Nanobody designs against a nuclear transport factor 2 family protein

The target is a nuclear transport factor 2 family protein from Burkholderiaceae, possibly a single domain of it.

Target sequence: MEDHLLILHLLQDYLDALHKGDATSLSEVFDADAAVIGMVRGEAVHKPVATYLDGVANRKSPQALGEPYRMQILSVQVVGHIASANVHVPLLGNNYYNFLSLRKRDGRWWIVNKLYAHVDT

The site runs along the target's N-terminal helix, where leucines give way to polar and acidic residues, and takes in parts of a second helix, nearby strands and loops. The binder is a nanobody, with three binding loops (CDR1 to CDR3) on a supporting framework.

Starting sequence: QVQLQESGGGLVQPGGSLRLSCAASGRTFKGDPMSWFRQAPGKEREFVAVALGPYDGTFYADSVQGRFTVSRDDAKNTVYLQMNSLKPEDTAVYYCAILVKIEEFQFTMYWGQGTQVTVSS

Co-folded model of the target and the binder:
Amino acid sequence: MEDHLLILHLLQDYLDALHKGDATSLSEVFDADAAVIGMVRGEAVHKPVATYLDGVANRKSPQALGEPYRMQILSVQVVGHIASANVHVPLLGNNYYNFLSLRKRDGRWWIVNKLYAHVDT
Amino acid sequence: QVQLQESGGGLVQPGGSLRLSCAASGRTFKGDPMSWFRQAPGKEREFVAVALGPYDGTFYADSVQGRFTVSRDDAKNTVYLQMNSLKPEDTAVYYCAILVKIEEFQFTMYWGQGTQVTVSS
């Protein structure tokens, strides 16, 4: 099975879940012990994925607010059982970029770290 | 039974253009990544481009970025590859492939029989 395509499918599921605010689907692409780490307008953010998912579940989603889908996969690099991906995630008034770390475990890919930042336009 | 049939290959001069088509049959595809791979003589098959499905998401290998455009028509069960600014290095057999989810986190890949593209003076 081609790991690039498997990861691209996972990333599409991730971005779709973000757009819809679907925290359940989003939880299925993250390792349970994943960290969400960010730098937003000079403020450091570090939270467990469970806390991040609660935030997604308790906000109005981009889809509910009528935002167009503008997210893009920028790059994917795979080395054996690890991978990295860069994605552009403009949503809810923010211009986010995500650096995602992924690991293959028992034939399935997982996001194990999300490092993100808002970038002023 | 799923069958993929490529067409549109041929001989073209450097700088020219070709449009490949891949018609799928046996079921309708919804949200399944439809992709293109190629294999030059003596080389391993390599990823070229993918139309991911939802939101018209696409992704390209670095070697074709900016020159090739992948698209899909879900009503016709067909994926296309528009190849512009062709180079001799693009000479290969081009295969379409569809990544299909068969169960939760289980996938299979269907392959076409390939179409030859030759870029030569």

Numbering is sequential along each chain and follows no antibody scheme. All structures and binding effects here are computed predictions, not measurements. Each design is made from the running best, initially the starting sequence, and compared with it.

Design 1 is p.Ser35Asn, in CDR1, where serine rests against target Leu5. The predicted affinity flag is down, by a wide margin. No reliable pose emerges, so any reason is a guess: a larger polar amide may fit poorly beside the leucine. Ser35 stays.

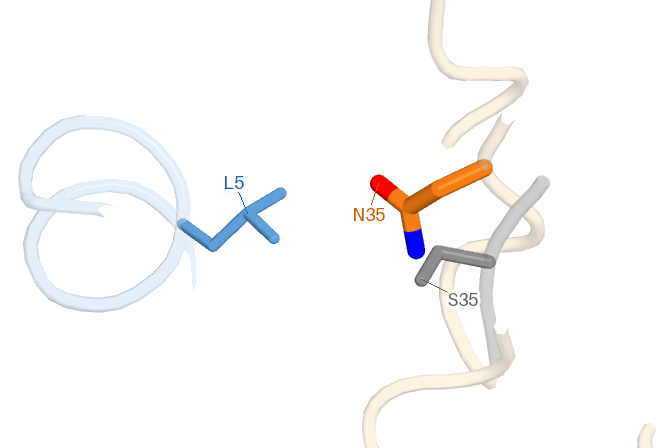
The p.Ser35Asn edit near target Leu5, with the old side chain gray, the new one orange and the target blue. The close-ups each come from a single predicted structure, whose polar contacts are dashed; the text follows the consensus of the predictions, so the two can differ.

Design 2 is p.Tyr55Ala/p.Gly57Ala, in CDR2. Tyr55 hydrogen-bonds to target Asp16 and lies against His19 and Tyr69, while Gly57 grazes target Gln12. The binder bearing both edits is predicted to engage about as tightly as the running best. Ala55 keeps only target Tyr69, and Ala57 still just brushes Gln12, suggesting that the tyrosine's other contacts add little. Neither edit is kept.

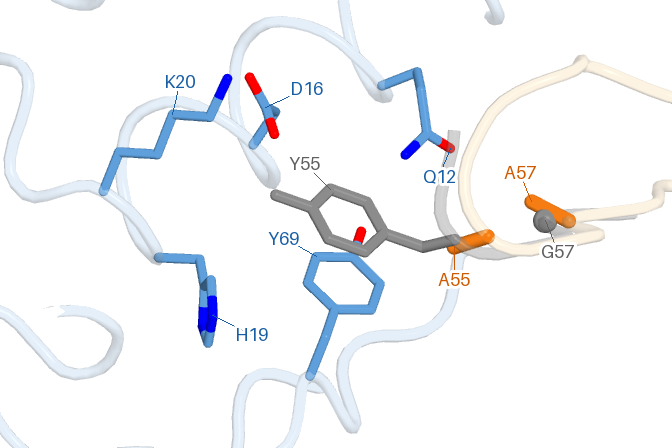
The p.Tyr55Ala/p.Gly57Ala edits with target Gln12, Asp16, His19 and Tyr69.

Design 3 is p.Phe107Met, in CDR3, where the ring sits against target Met1, Leu6 and His9. Computed verdict: a large loss. The binder can no longer be placed with confidence. Methionine is also hydrophobic, so the ring's flat, rigid shape probably matters. Phe107 stays.

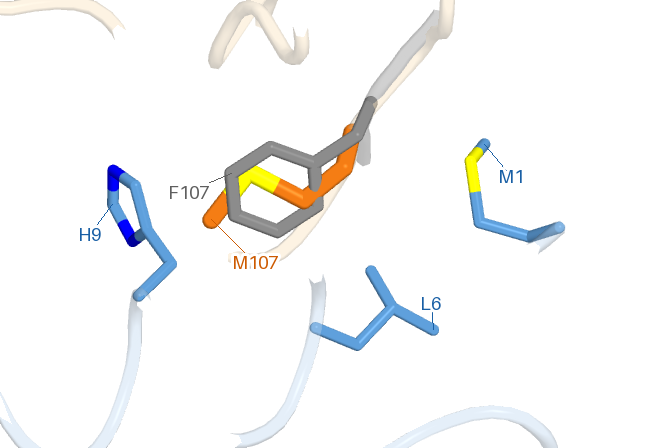
The p.Phe107Met edit with target Met1, Leu6 and His9.

Design 4 is p.Lys101Arg, at a CDR3 lysine with no consistent target contact. Predicted affinity is flagged sharply down. Arg101 gains a hydrogen bond to target His9 and a salt bridge to Asp13. These look favorable and do not explain the result. The edit is dropped.

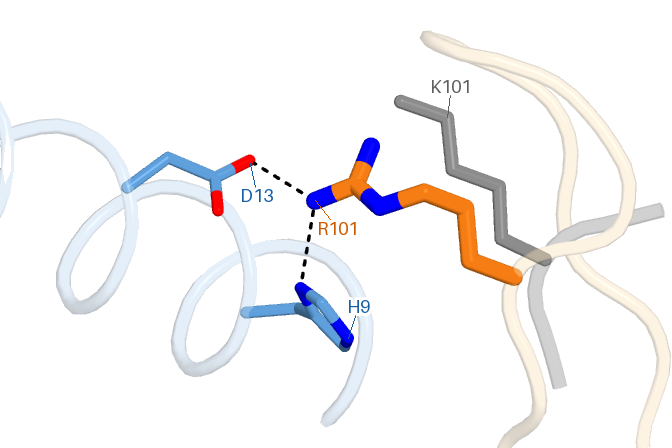
The p.Lys101Arg edit with target His9 and Asp13.

Design 5 is p.Gly57Thr, at the CDR2 glycine that skims target Gln12. This binder is predicted to engage more tightly than the running best. Thr57 hydrogen-bonds to Gln12, and binder Leu52 now leans on the same glutamine. A short polar side chain likely gives the target's amide a partner that neither glycine nor alanine offers. This becomes the running best.

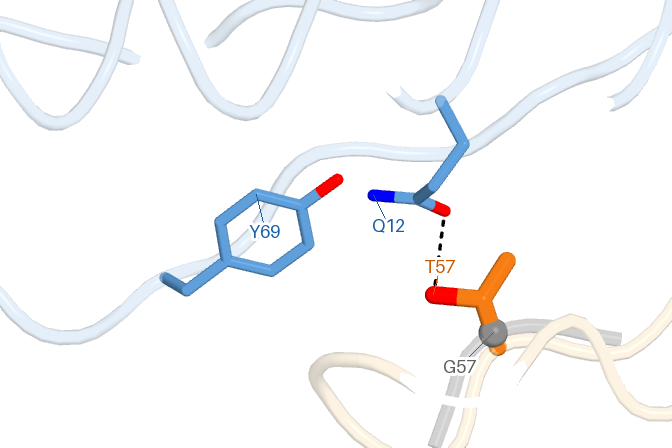
The p.Gly57Thr edit with target Gln12 and Tyr69.

Design 6 is p.Tyr55Arg/p.Glu104Arg. In CDR2, Tyr55 hydrogen-bonds to target Asp16 and touches Tyr69; in CDR3, Glu104 sits near the like charge of target Glu28. Computed verdict: a gain. Arg55 forms a salt bridge with target Asp16 and keeps Tyr69, though it lies near the positive Lys20. Arg104 pairs with target Glu28, turning repulsion into attraction. Better charge matching is the likely reason, with neither edit's share isolated. Both carry forward.

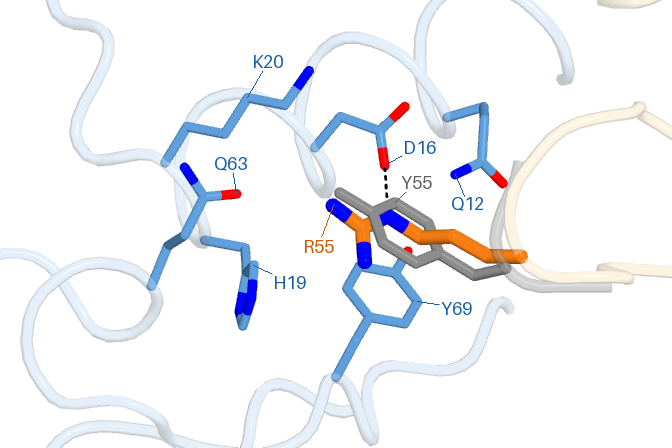
The p.Tyr55Arg edit with target Asp16, Lys20 and Tyr69.

Design 7 is p.Pro33Tyr, in CDR1, where proline touches target His9. The predicted affinity flag is essentially flat. Tyr33 lies against target Leu8 and His9 and hydrogen-bonds to Gln12. Binder Arg104 adds links to target Asp13 and Ser25, but binder Thr57 loses its bond to Gln12, so gains and losses may cancel. The running best is unchanged.

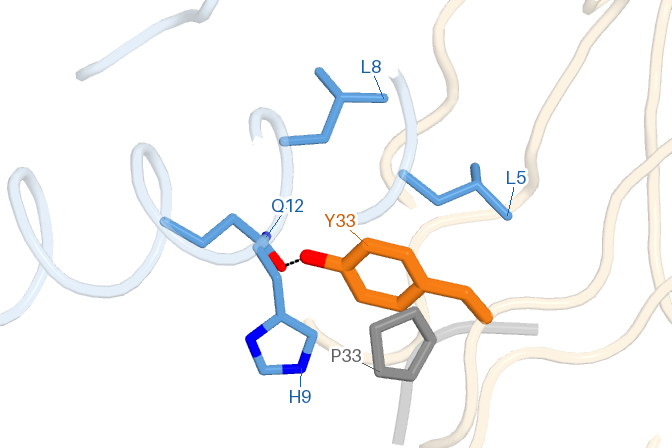
The p.Pro33Tyr edit with target Leu8, His9 and Gln12.

Design 8 is p.Phe59Val/p.Phe107Val. Phe59 in CDR2 covers target Leu8, Ile73, Ser75 and Val76, and Phe107 in CDR3 meets target Leu6 and His9. The edited binder is expected to hold far less tightly than the running best. There is no dependable pose to inspect. Valine is probably too short to stand in for a ring at one or both sites. Both edits are dropped.

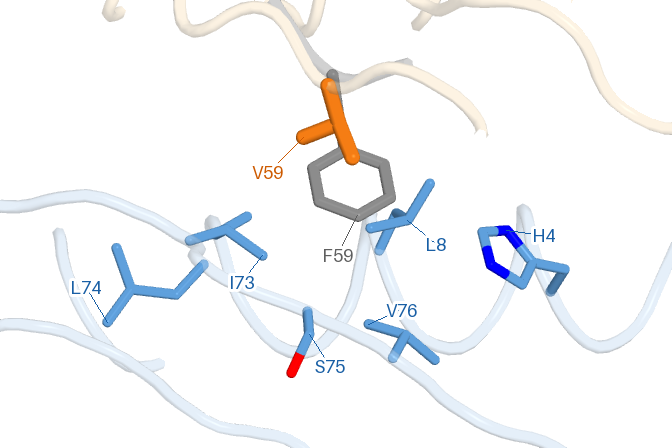
The p.Phe59Val edit with target Leu8, Ile73, Ser75 and Val76.

Design 9 is p.Pro33Tyr/p.Leu52Met. Pro33 in CDR1 touches target His9, and Leu52 in CDR2 touches target Leu8 and Gln12. Computed verdict: a gain. Tyr33 again meets target Leu8 and His9 and bonds to Gln12, while Met52 keeps the leucine's partners. Binder Arg104 again reaches target Asp13 and the Ser25 backbone, and this time binder Thr57 keeps its hydrogen bond. Only Met52 separates this from design 7, so it helps alongside Tyr33, perhaps because its flexible chain accommodates both partners of Gln12. Both edits carry forward.

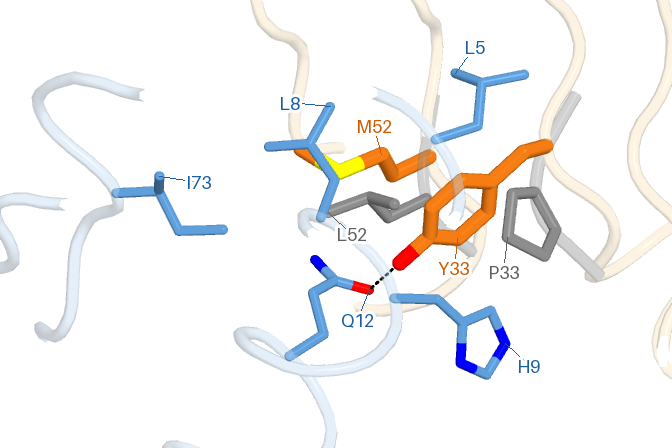
The p.Pro33Tyr/p.Leu52Met edits with target Leu8, His9 and Gln12.

Design 10 is p.Ser35Ile/p.Phe59Asp. Ser35 in CDR1 abuts target Leu5, and Phe59 in CDR2 spans target Leu8, Ile73, Ser75 and Val76. Predicted affinity is flagged far down, and the pose becomes uncertain. Aspartate would put a charge against a largely nonpolar patch and isoleucine may crowd the leucine; either could be responsible. Neither is kept.

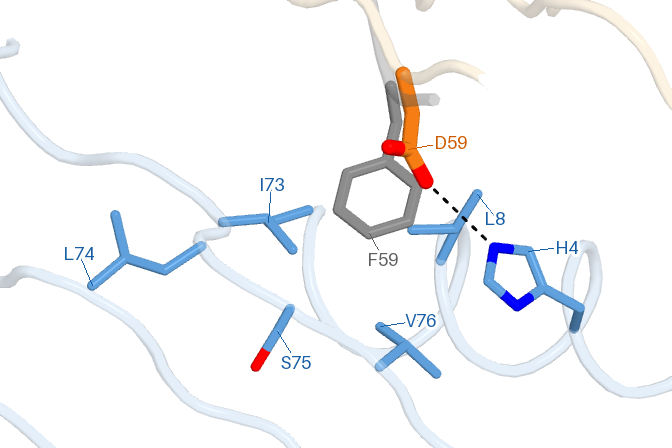
The p.Phe59Asp edit with target Leu8, Ile73, Ser75 and Val76.

Design 11 is p.Pro54Phe/p.Phe107Gly. Pro54 in CDR2 has no lasting target contact, whereas Phe107 in CDR3 rests on target Met1, Leu6 and His9. This binder is predicted to engage much less tightly than the running best. Phe54 only skims target Gln12 and Asp16, and Gly107 hardly reaches target Met1. Losing the CDR3 ring is a plausible cause given design 3, though removing proline could also disturb CDR2. Both edits are discarded.

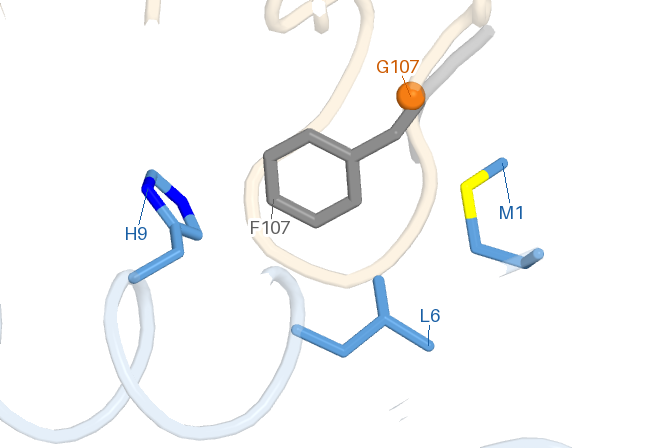
The p.Phe107Gly edit with target Met1, Leu6 and His9.

Design 12 is p.Tyr33Leu/p.Arg55Phe. Tyr33 in CDR1 meets target Leu8 and His9 and bonds to Gln12; Arg55 in CDR2 pairs with target Asp16 and touches Tyr69. Computed verdict: a loss. The replacements keep the packing but lose the hydrogen bond and salt bridge, and binder Thr57 and Arg104 also shed polar links. Nonpolar contact alone appears insufficient across this part of the helix. The running best stands.

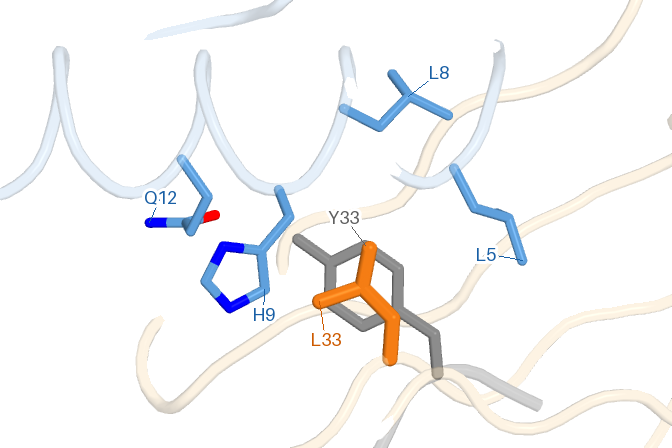
The p.Tyr33Leu edit with target Leu8, His9 and Gln12.

Design 13 is p.Tyr33Met/p.Leu99Ser. Tyr33 contacts target Leu8, His9 and Gln12, and Leu99 in CDR3 lies against target Leu5. The predicted affinity flag is down. Met33 touches the tyrosine's partners without its hydrogen bond, while Ser99 meets target Met1 and bonds to His9. Binder Ser35 comes away from target Leu5, and binder Thr57 loses its bond to Gln12. A looser hold on those two target residues may explain the drop. Neither edit is kept.

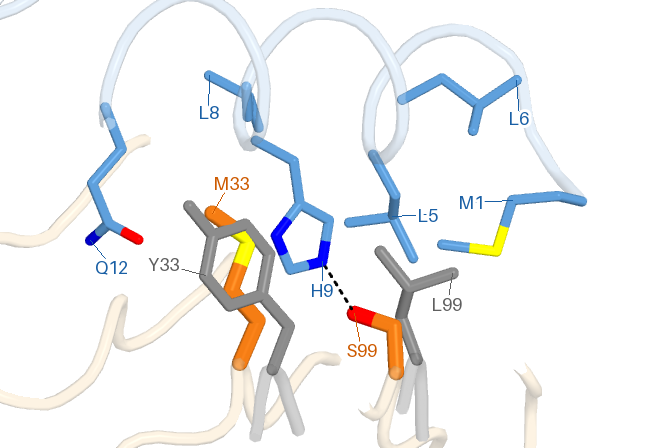
The p.Tyr33Met/p.Leu99Ser edits with target Met1, Leu5, Leu8, His9 and Gln12.

Design 14 is p.Tyr33Asp, replacing the CDR1 tyrosine that covers target Leu8 and His9 and bonds to Gln12. The binder bearing it is expected to engage less tightly than the running best. Asp33 touches and hydrogen-bonds to target His9 only. The short acid apparently cannot make up for the ring's reach along the helix. Tyr33 stays.

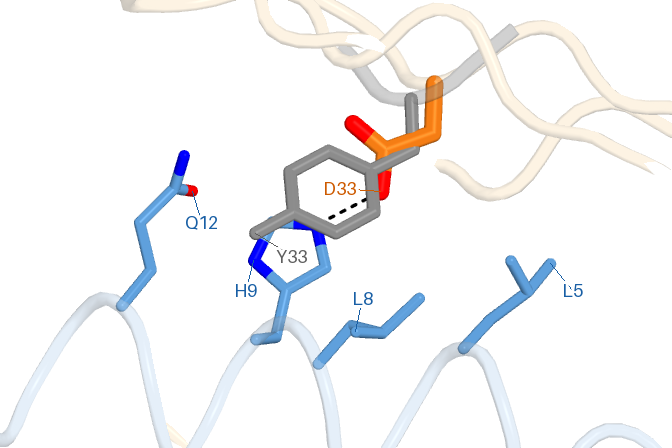
The p.Tyr33Asp edit with target Leu8, His9 and Gln12.

Design 15 is p.Tyr33Ser/p.Phe107Leu. Both rings touch target His9, with Tyr33 also on target Leu8 and Gln12, and Phe107 on target Met1 and Leu6. Computed verdict: a large loss. Ser33 merely brushes target His9, and Leu107 scarcely meets target Leu6. New polar links from binder Gly53 and Lys101 seem unable to replace the lost aromatic packing. Both edits are dropped.

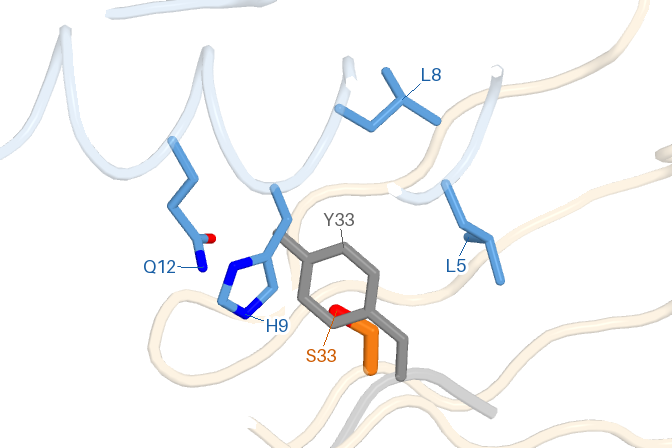
The p.Tyr33Ser edit with target Leu8, His9 and Gln12.

Design 16 is p.Phe105Met/p.Phe107Ser, in CDR3. Phe105 lies against target Glu28, Val29 and Arg108, and Phe107 against target Met1, Leu6 and His9. Predicted affinity is flagged steeply down. Met105 retains only target Arg108, and Ser107 just grazes target Leu6. The loop probably loses much of its purchase on both helices. The running best stands.

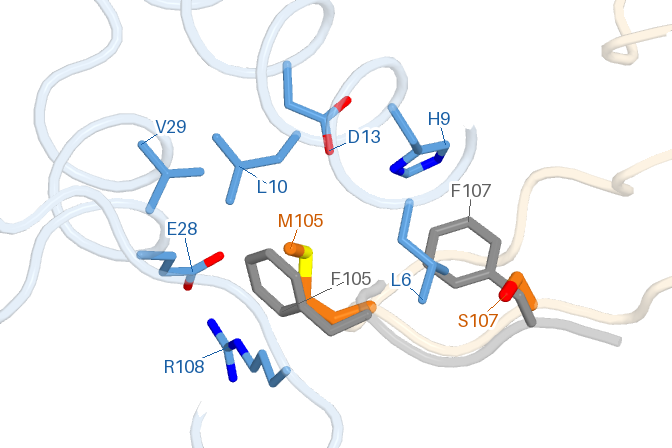
The p.Phe105Met/p.Phe107Ser edits with target Leu6, His9, Glu28, Val29 and Arg108.

Design 17 is p.Arg104Ser/p.Phe105Met, in CDR3. Arg104 forms salt bridges with target Asp13 and Glu28 and bonds to the Ser25 backbone; Phe105 touches target Glu28, Val29 and Arg108. This binder is predicted to hold less tightly than the running best. Ser104 hardly reaches target Glu28, and Met105 keeps only target Arg108. Lost charge pairing and thinner packing may both contribute. Neither edit is kept.

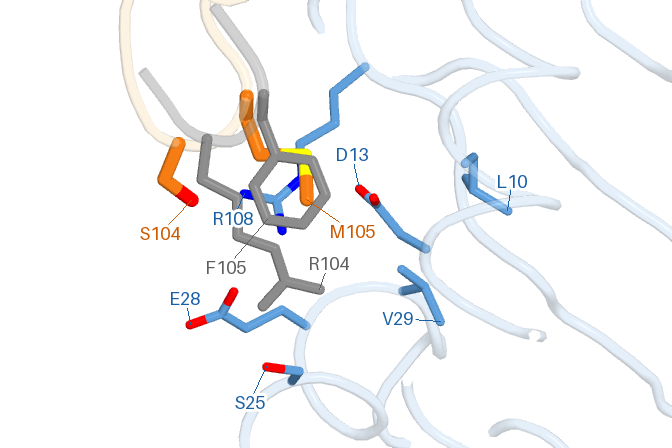
The p.Arg104Ser/p.Phe105Met edits with target Asp13, Ser25, Glu28, Val29 and Arg108.

Design 18 is p.Phe59His/p.Phe105His. Phe59 in CDR2 covers target Leu8, Ile73, Ser75 and Val76; Phe105 in CDR3 meets target Glu28, Val29 and Arg108. Computed verdict: a loss. His59 gives up target Ile73 and Val76, and His105 gives up target Val29 while adding a hydrogen bond to Arg108. The smaller, more polar rings likely suit these hydrophobic residues less well. Both edits are dropped.

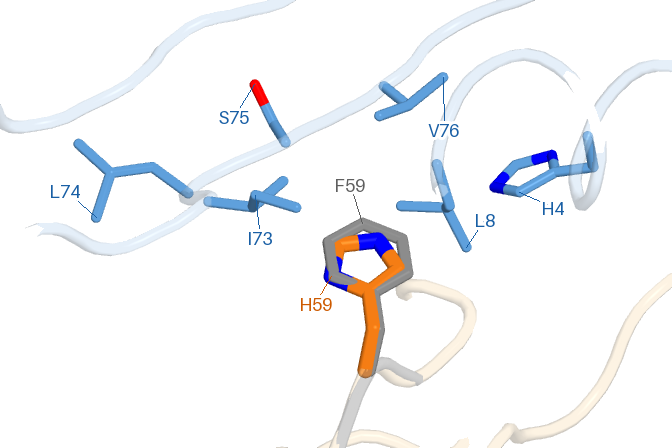
The p.Phe59His edit with target Leu8, Ile73, Ser75 and Val76.

The overall best is design 9, which differs from the start by p.Pro33Tyr/p.Leu52Met/p.Tyr55Arg/p.Gly57Thr/p.Glu104Arg. Its predicted binding is far better than the starting nanobody's, and its interface is modelled with confidence.

Final sequence: QVQLQESGGGLVQPGGSLRLSCAASGRTFKGDYMSWFRQAPGKEREFVAVAMGPRDTTFYADSVQGRFTVSRDDAKNTVYLQMNSLKPEDTAVYYCAILVKIERFQFTMYWGQGTQVTVSS

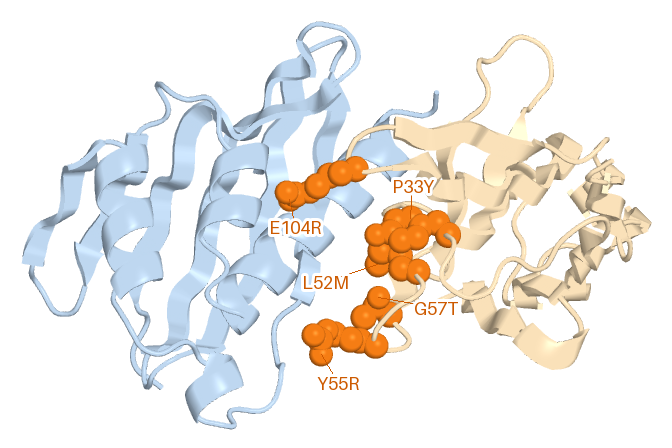
The whole final complex, with the target pale blue, the binder pale orange and side chains that differ from the start as orange spheres.

The predictions favor a binder that covers the start of the target's first helix with close, mostly nonpolar packing. Binder Phe107, on target Met1, Leu6 and His9, is the clearest case: every design that replaces it fares far worse, even with methionine as the only edit. Binder Ser35, Phe37, Phe47, Val50, Leu99 and Met109 surround target Leu5, and position 35 appears to need a small side chain. Phenylalanine is also favored at binder positions 59 and 105, although both are tested only in paired edits.

Farther along the helix, the predictions favor matched polar partners. Binder Thr57 and Tyr33 hydrogen-bond to target Gln12, with the tyrosine bringing a gain only in company with binder Met52. Arginines at binder positions 55 and 104, introduced together, answer the acidic surface formed by target Asp13, Asp16 and Glu28.

The predictions argue against shrinking the interface phenylalanines or making them polar, enlarging Ser35, or trading Tyr33 for a short acid. They also disfavor arginine at binder position 101 despite its new salt bridge, so an added contact alone is no reason to keep an edit.